Fitting a helical minibinder to an Lcl C-terminal domain

The site poses a problem of mixed chemistry: greasy and aromatic side chains lie among acids, hydroxyls and backbone groups on loops and strands. A binder must cover the nonpolar surface without stranding the polar groups. The target is an Lcl C-terminal domain-containing protein from Pseudoalteromonas.

Target sequence: MKLKLLYALATISLSFNIAAAQTCYDGADTTTPTDRFTINTDGTVSDTETGLMWQRCSYGQTYNTETKLCEGSTPSLTWQEALRGAKNDTTADYDDWQMPNIKELASILEHSCTEPSINEEVFFGTKLQNYWSNTSGVSTMSSAWVYQFDSGLNSLHAKTSNVYLRLVRYEE

Starting binder, 69 residues: QRPLTPDEKKAKIVLKLRYLLQGGVTPEEFSELFNAAFDAVPPDELAGLSVEEAADKIEAVFAELKAER

Predicted starting complex, target first:
């Protein structure tokens, strides 16, 4: 009798895995409403506003089509490693994945939210960290632009930094 | 109720300012002006302010910097 209650209490400790919750302004118009996207069954997302297709998972994870979850670790990469990763990626049997330019990356920011500044229904598990773009600094070619998805701010980072990656392609 | 980390507080300040400005700047211009305004306020001073108080102070500096352009 007493032992069965102890097992039930042990499982409740998993509730502490809820990290910082996303914060959004209720009165603000969303910039990335969920109905803008078609969530495909193969781990890709079609953005009907831009004509871009995104990987649903951050680079390095694998989309599980049965559970509909992103599985595995997501590495942070140097800029050169990220370019090679894009070139070699064959997710959903596409071979034209690219590192996004800074404007493409900005297009998936959710400006009405923070922690993360992204639609979490579409892009769940996005790191609250920097993500690479392929746009180099004009006066600092050793750096490239990133967006930080905890706040939605951009900045320049040295190409030798370790930064996260989300891949994109043109859907046509 | 744990206190916000500096990064968490900054993110909430960013969100507040985006709402107050309601699209009067591009994302690139916003980042440039926000970073300059945020850096202009001493960290010790920001640490003692609420998110609302910090956002008001940074908004004032943001507006000054925008007007100088």
């Amino acid at each position: 009798m007493k032992l069965k209650l102890l097992y039930a209490l042990a499982t409740i400790s998993l509730s502490f895995n809820i990290a910082a919750a996303q914060t959004c302004y209720d009165g603000a118009d969303t910039t990335t409403p969920t109905d803008r996207f078609t969530i495909n069954t193969d781990g890709t997302v079609s953005d009907t506003e831009t004509g871009l297709m995104w990987q649903r998972c951050s680079y390095g994870q694998t989309y599980n089509t049965e559970t509909k979850l992103c599985e595995g670790s997501t590495p942070s990469l140097t800029w050169q490693e990220a370019l090679r990763g894009a070139k070699n990626d064959t997710t959903a049997d596409y071979d034209d994945w690219q590192m996004p330019n800074i404007k493409e990356l900005a297009s998936i920011l959710e400006h009405s939210c923070t922690e993360p500044s992204i639609n979490e229904e579409v892009f769940f598990g996005t790191k609250l960290q920097n993500y690479w773009s392929n746009t180099s600094g004009v006066s600092t070619m050793s750096s490239a632009w990133v967006y930080q998805f905890d706040s939605g701010l951009n900045s320049l980072h040295a190409k030798t930094s370790n930064v996260y990656l989300r891949l994109v392609r043109y859907e046509e | 109720q744990r206190p916000l980390t500096p990064d968490e507080k900054k993110a909430k300040i960013v969100l507040k300012l985006r709402y107050l400005l309601q699209g009067g700047v591009t994302p690139e211009e916003f980042s440039e002006l926000f970073n300059a305004a945020f850096d202009a306020v001493p960290p010790d001073e920001l640490a003692g302010l609420s998110v609302e108080e910090a956002a008001d102070k940074i908004e004032a500096v943001f507006a000054e910097l925008k007007a100088e352009r």

All structures and binding outcomes here are computed predictions, not measurements. Each round edits the incumbent, the best design so far, and is compared with it.

Round 1. F38Y adds a hydroxyl to the binder's Phe38, a helix 2 residue with no steady target contact. Variant and incumbent are predicted to bind about equally, so the incumbent stays. Tyr38 also stands clear of the target, which probably leaves the hydroxyl little to do.

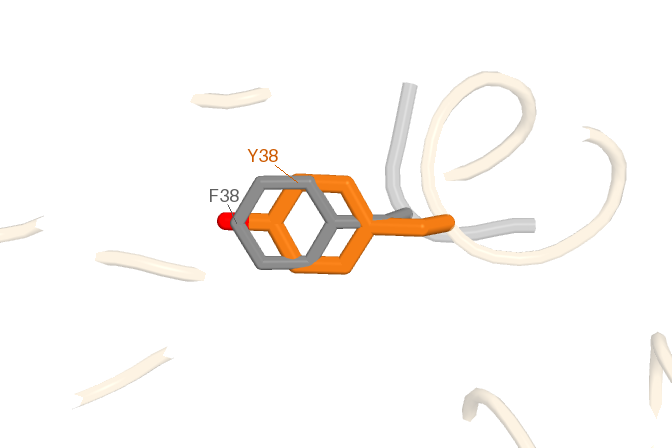
F38Y, with no target residue close enough to draw; close-ups show old side chains gray, new ones orange and target residues blue. Dashes in these pictures mark polar contacts in a single prediction; only those that persist from model to model count as bonds in the text.

Round 2. L15Y replaces Leu15 of helix 1, which nestles against the target's Thr23, Tyr25, Ser112, Cys113 and Thr114. Predicted binding suffers greatly, and the edit is dropped. The model cannot place the variant reliably, suggesting that this enclosed spot has no room for a large, rigid ring.

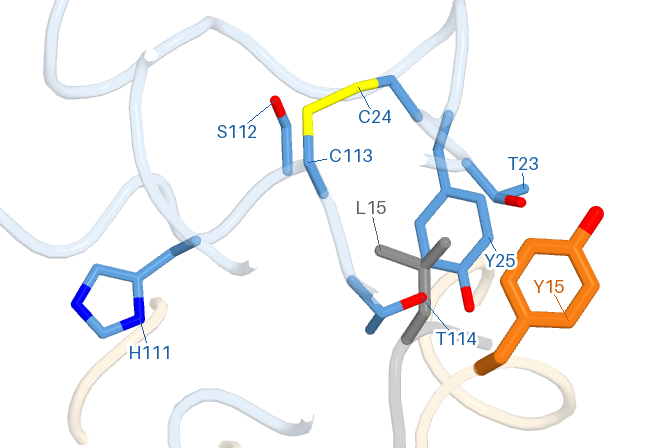
L15Y among target residues Thr23 to Tyr25 and His111 to Thr114.

Round 3. K10R changes Lys10 of helix 1, which only grazes the target's Leu153. This makes for an essentially unchanged binder in the prediction, and Lys10 stays. Arginine brushes target Gln148, Ser151 and Leu153, apparently too lightly to matter.

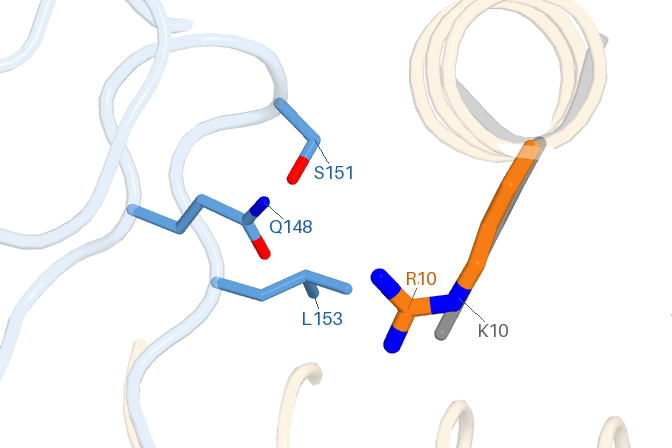
K10R beside target Gln148, Ser151 and Leu153.

Round 4. A11P+L21Y+S31D alters both interface helices. In helix 1, Ala11 rests on target Glu115 and Ser151, while Leu21 has no lasting contact. In helix 2, Ser31 touches target Leu153 and hydrogen-bonds to Asn154. The short version: likely better binding, and a new incumbent. Pro11 extends its contacts to target Thr114 and Asp150, Tyr21 remains uninvolved, and Asp31 lies against Leu153 and Asn154 without serine's hydrogen bonds. Elsewhere, the binder's Lys10 settles on Leu153 and its Asn35 bonds to the Asn154 backbone. Its Lys12 and Arg18 lose hydrogen bonds to target Thr23 and Gly152, and its Lys16 leaves Tyr25. Broader packing may outweigh these losses, but no single edit can be credited.

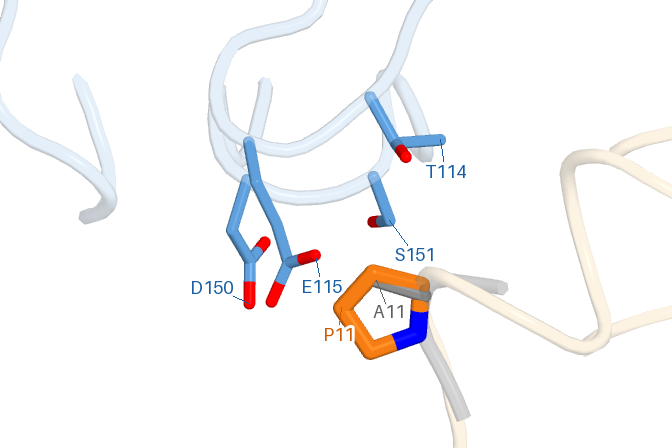
A11P with target Thr114, Glu115, Asp150 and Ser151.

Round 5. D56A removes a charge from Asp56 in helix 4, away from the interface. The variant is predicted to bind tighter and becomes the incumbent. Ala56 does not reach the target either, so contacts cannot explain the gain. Alanine suits helices better than aspartate and may steady the fold.

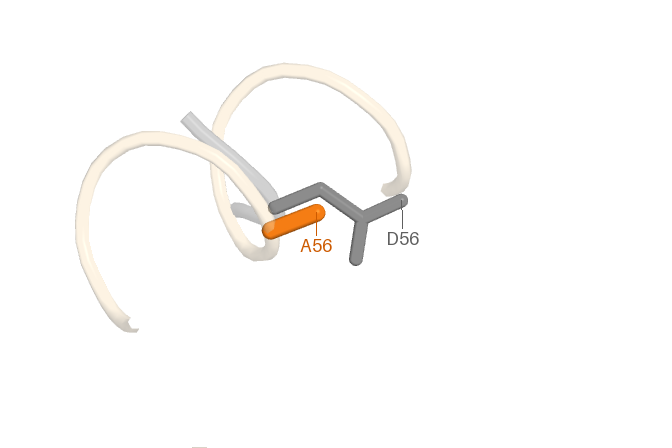
D56A, with no target residue near enough to draw.

Round 6. L15A trims the binder's Leu15, now lying against target Thr23, Tyr25, Cys113 and Thr114. Modelled binding suffers severely, and leucine is kept. No dependable complex emerges. A methyl group probably leaves this space underfilled; together with round 2, that suggests a narrow size requirement.

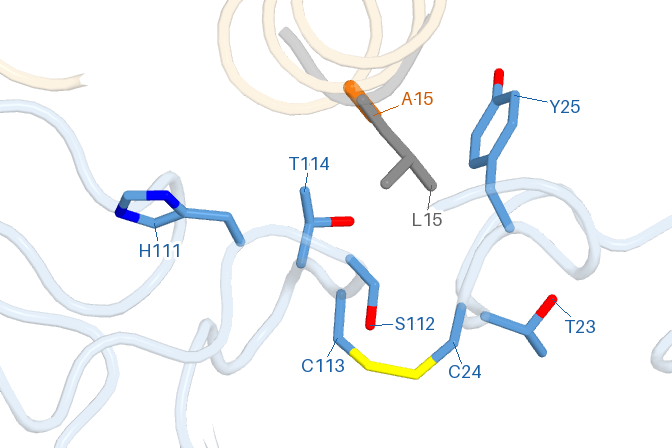
L15A amid target residues Thr23 to Tyr25 and His111 to Thr114.

Round 7. N35F replaces Asn35 of helix 2, whose hydrogen bonds here reach target Asn154, including its backbone. The predicted result is a much worse binder, which is set aside. Phe35 finds no steady partner, although the binder's Leu15 regains target Ser112. The likely cost is the lost hydrogen bonding, which a phenyl ring cannot supply.

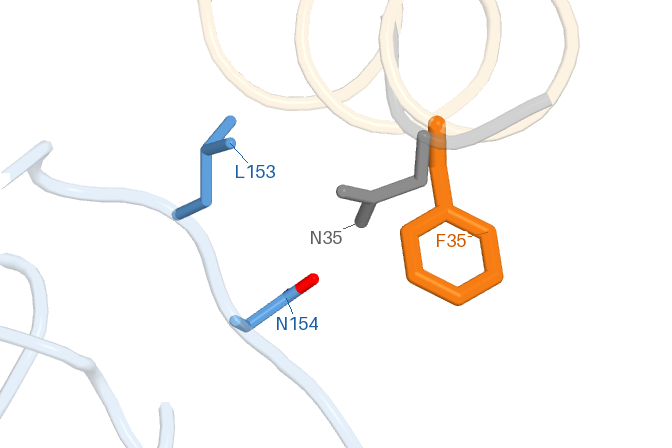
N35F near target Leu153 and Asn154.

Round 8. K10V+P11V+L15Q changes three helix 1 residues. Lys10 touches target Leu153, Pro11 sits against Thr114, Glu115, Asp150 and Ser151, and Leu15 fills the space between Tyr25 and Cys113. In short, much worse binding is likely, and the incumbent stands. The variant's placement is uncertain. Burying a polar amide at position 15 is a plausible cause, though either valine could contribute.

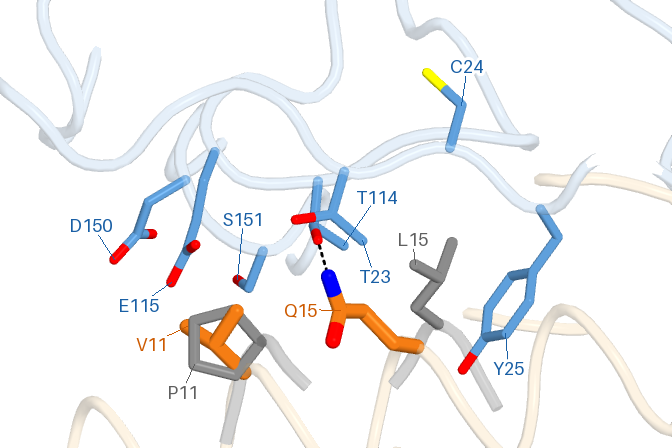
L15Q and P11V with target Thr23 to Tyr25, Thr114, Glu115, Asp150 and Ser151.

Round 9. R18S+Y19L+E28Q involves two helix 1 residues, Arg18 against target His111 and Tyr19 against target Tyr25 and Ala28, plus Glu28 of helix 2, which has no steady contact. The variant is expected to bind far more weakly and is discarded. It yields no trustworthy arrangement on the target. Serine probably cannot reach His111, and leucine offers Tyr25 no aromatic face, but the effects cannot be separated.

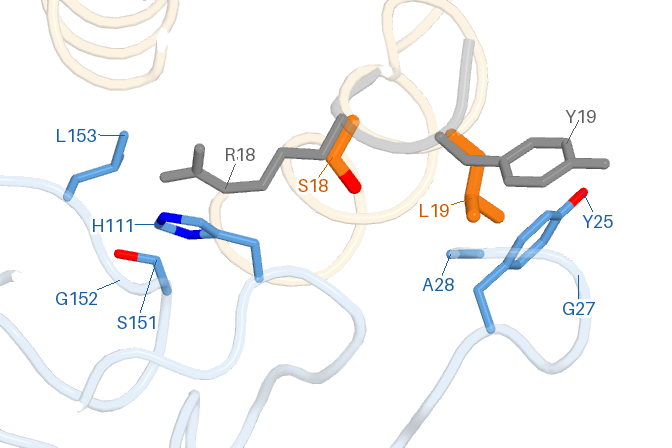
Y19L and R18S laid onto the earlier design's pose, with target residues including Tyr25, Ala28 and His111.

Round 10. E28K reverses the charge of that same binder residue, Glu28. Predicted binding suffers, so glutamate stays. Lys28 makes no steady contact either, leaving the loss unexplained by direct interactions. Repulsion from the target's nearby Lys103 is one possibility.

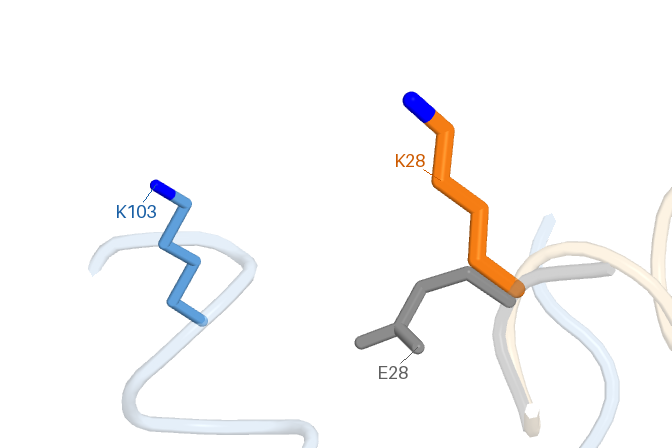
E28K and target Lys103.

Round 11. P11R+Y19L+D31W replaces the binder's Pro11, against the target's Glu115 and Ser151 loops, its Tyr19, against Tyr25 and Ala28, and its Asp31, against Leu153 and Asn154. The model makes this a far worse binder, and none of the edits is kept. The complex is too uncertain to yield contacts. Arginine and tryptophan may crowd places that held small residues. Y19L also appears in round 9, but is never tested alone.

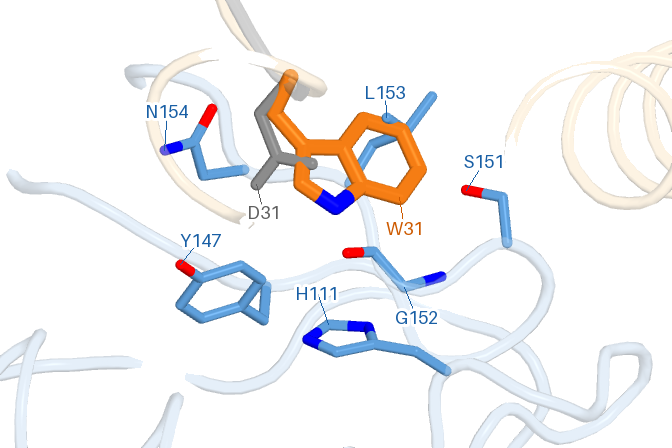
D31W laid onto the earlier design's pose, with target His111, Tyr147 and Ser151 to Asn154.

Round 12. Y19H puts a smaller ring in place of the binder's Tyr19, which touches target Tyr25 and Ala28. The short version: probably better binding, and this variant becomes the incumbent. His19 keeps Tyr25 and gives up Ala28. A compact aromatic ring may fit this loop more comfortably, though no added contact accounts for the gain.

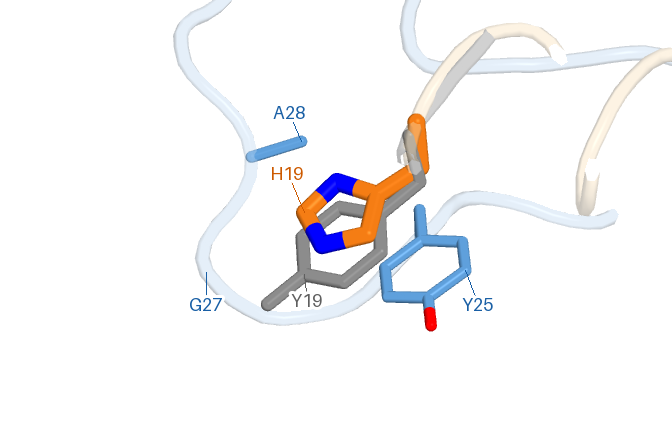
Y19H beside target Tyr25, Gly27 and Ala28.

Round 13. K12Q+F34E+N35S alters Lys12 of helix 1, salt-bridged to target Glu115, and two helix 2 residues: Phe34, on target Leu153, and Asn35, bonded to the Asn154 backbone. The variant is predicted to bind far more weakly, and the incumbent remains. No reliable binding mode is found. Losing an ion pair, setting a charge against leucine and shortening a hydrogen-bonding side chain could each be responsible.

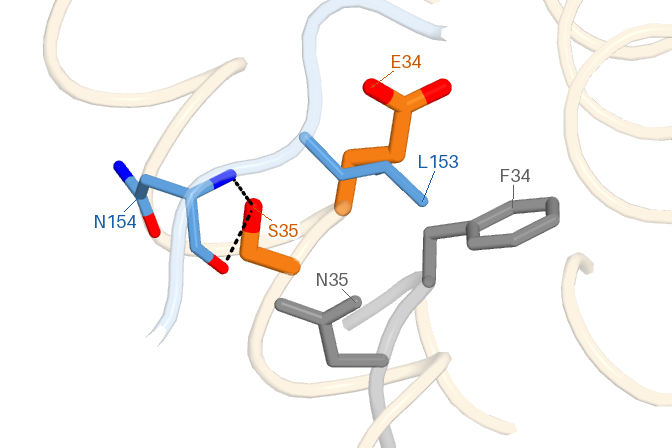
N35S and F34E beside target Leu153 and Asn154.

Round 14. K16I+H19Y+Q22Y changes Lys16 of helix 1, now without steady contact, His19, on target Tyr25, and loop residue Gln22, which skims target Asp29. Computed binding suffers heavily, and the edits are dropped. Ile16 meets Leu9, Ile12 and Phe16 of the target's greasy N-terminal stretch, Tyr19 touches target Ala8 and Tyr25, and Tyr22 finds no partner. The binder's Lys12 and Leu20 also touch that stretch, its Arg18 bonds to the Gly152 backbone again, and its Lys10 leaves Leu153. Added hydrophobic surface may be attracting a flexible segment without forming a well-defined interface. The edits also undo round 12.

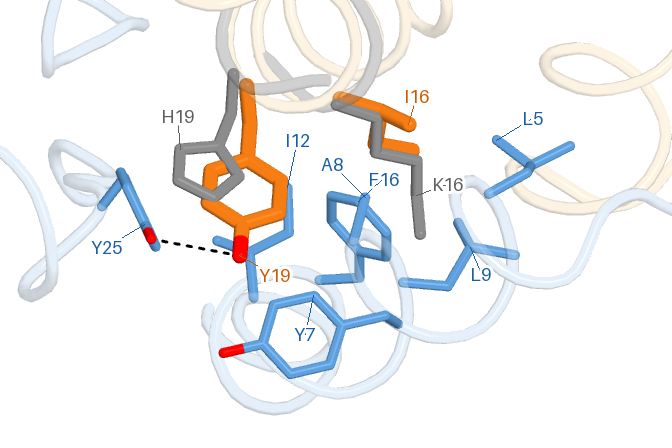
H19Y and K16I, with the old binder laid onto the new pose and target residues including Ala8, Leu9, Ile12, Phe16 and Tyr25.

Round 15. K16V+R18S+D31S replaces the binder's uninvolved Lys16, its Arg18, on target His111, and its Asp31, on target Leu153 and Asn154. This makes for a much worse predicted binder, and the incumbent holds. The model settles on no convincing complex. Ser31 was compatible with the starting interface and R18S recurs from round 9, so suspicion falls on losing arginine, without proof.

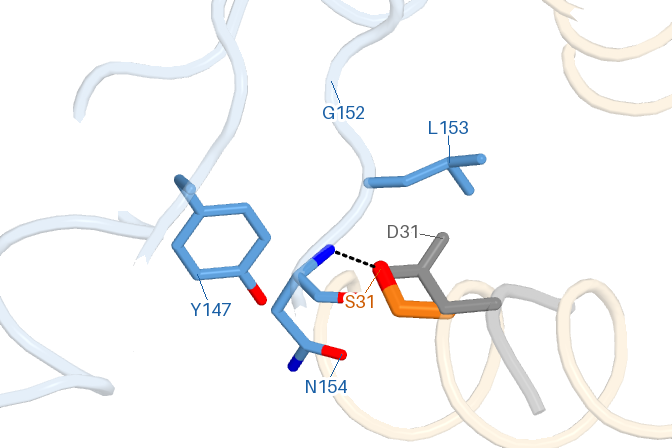
D31S with target Tyr147, Gly152, Leu153 and Asn154.

The best design is the round 12 variant, carrying A11P+Y19H+L21Y+S31D+D56A. It is predicted to bind far better than the start, with a confidently modelled interface.

Final sequence: QRPLTPDEKKPKIVLKLRHLYQGGVTPEEFDELFNAAFDAVPPDELAGLSVEEAAAKIEAVFAELKAER

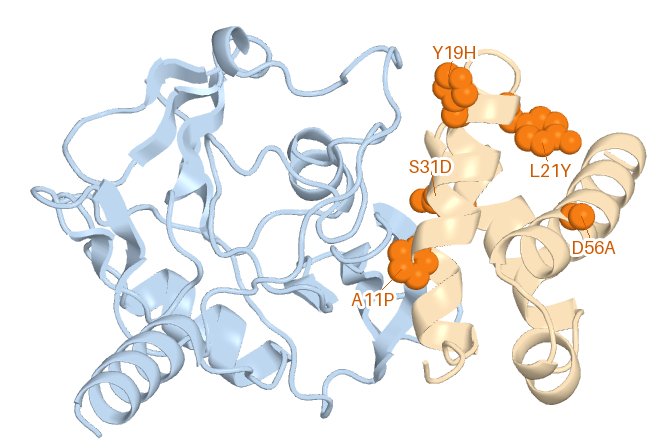
The final complex, with the target pale blue, the binder pale orange and side chains that differ from the start as orange spheres.

For this target, the predictions favor a medium-sized aliphatic residue at binder position 15, where leucine fits among target Thr23, Cys24, Tyr25, Cys113 and Thr114. They also favor a hydrogen-bonding side chain at 35, facing the Asn154 backbone, and histidine over tyrosine at 19, against Tyr25. Away from the interface, alanine is preferred to aspartate at 56.

The remaining interface is supported less directly. The binder's Lys10, Val14, Phe30, Asp31 and Phe34 surround target Leu153, giving it largely nonpolar cover. Its Arg18 and Pro27 flank target His111, its compact Pro11 meets the Glu115 and Ser151 loops, and its Lys12 supplies the positive charge for Glu115.

The predictions argue against a much larger or smaller residue at 15, phenylalanine at 35 and lysine at 28. Combined edits also counsel caution about shortening Arg18, placing a charge at 34, adding bulk at 11 or 31, and making 16 greasy.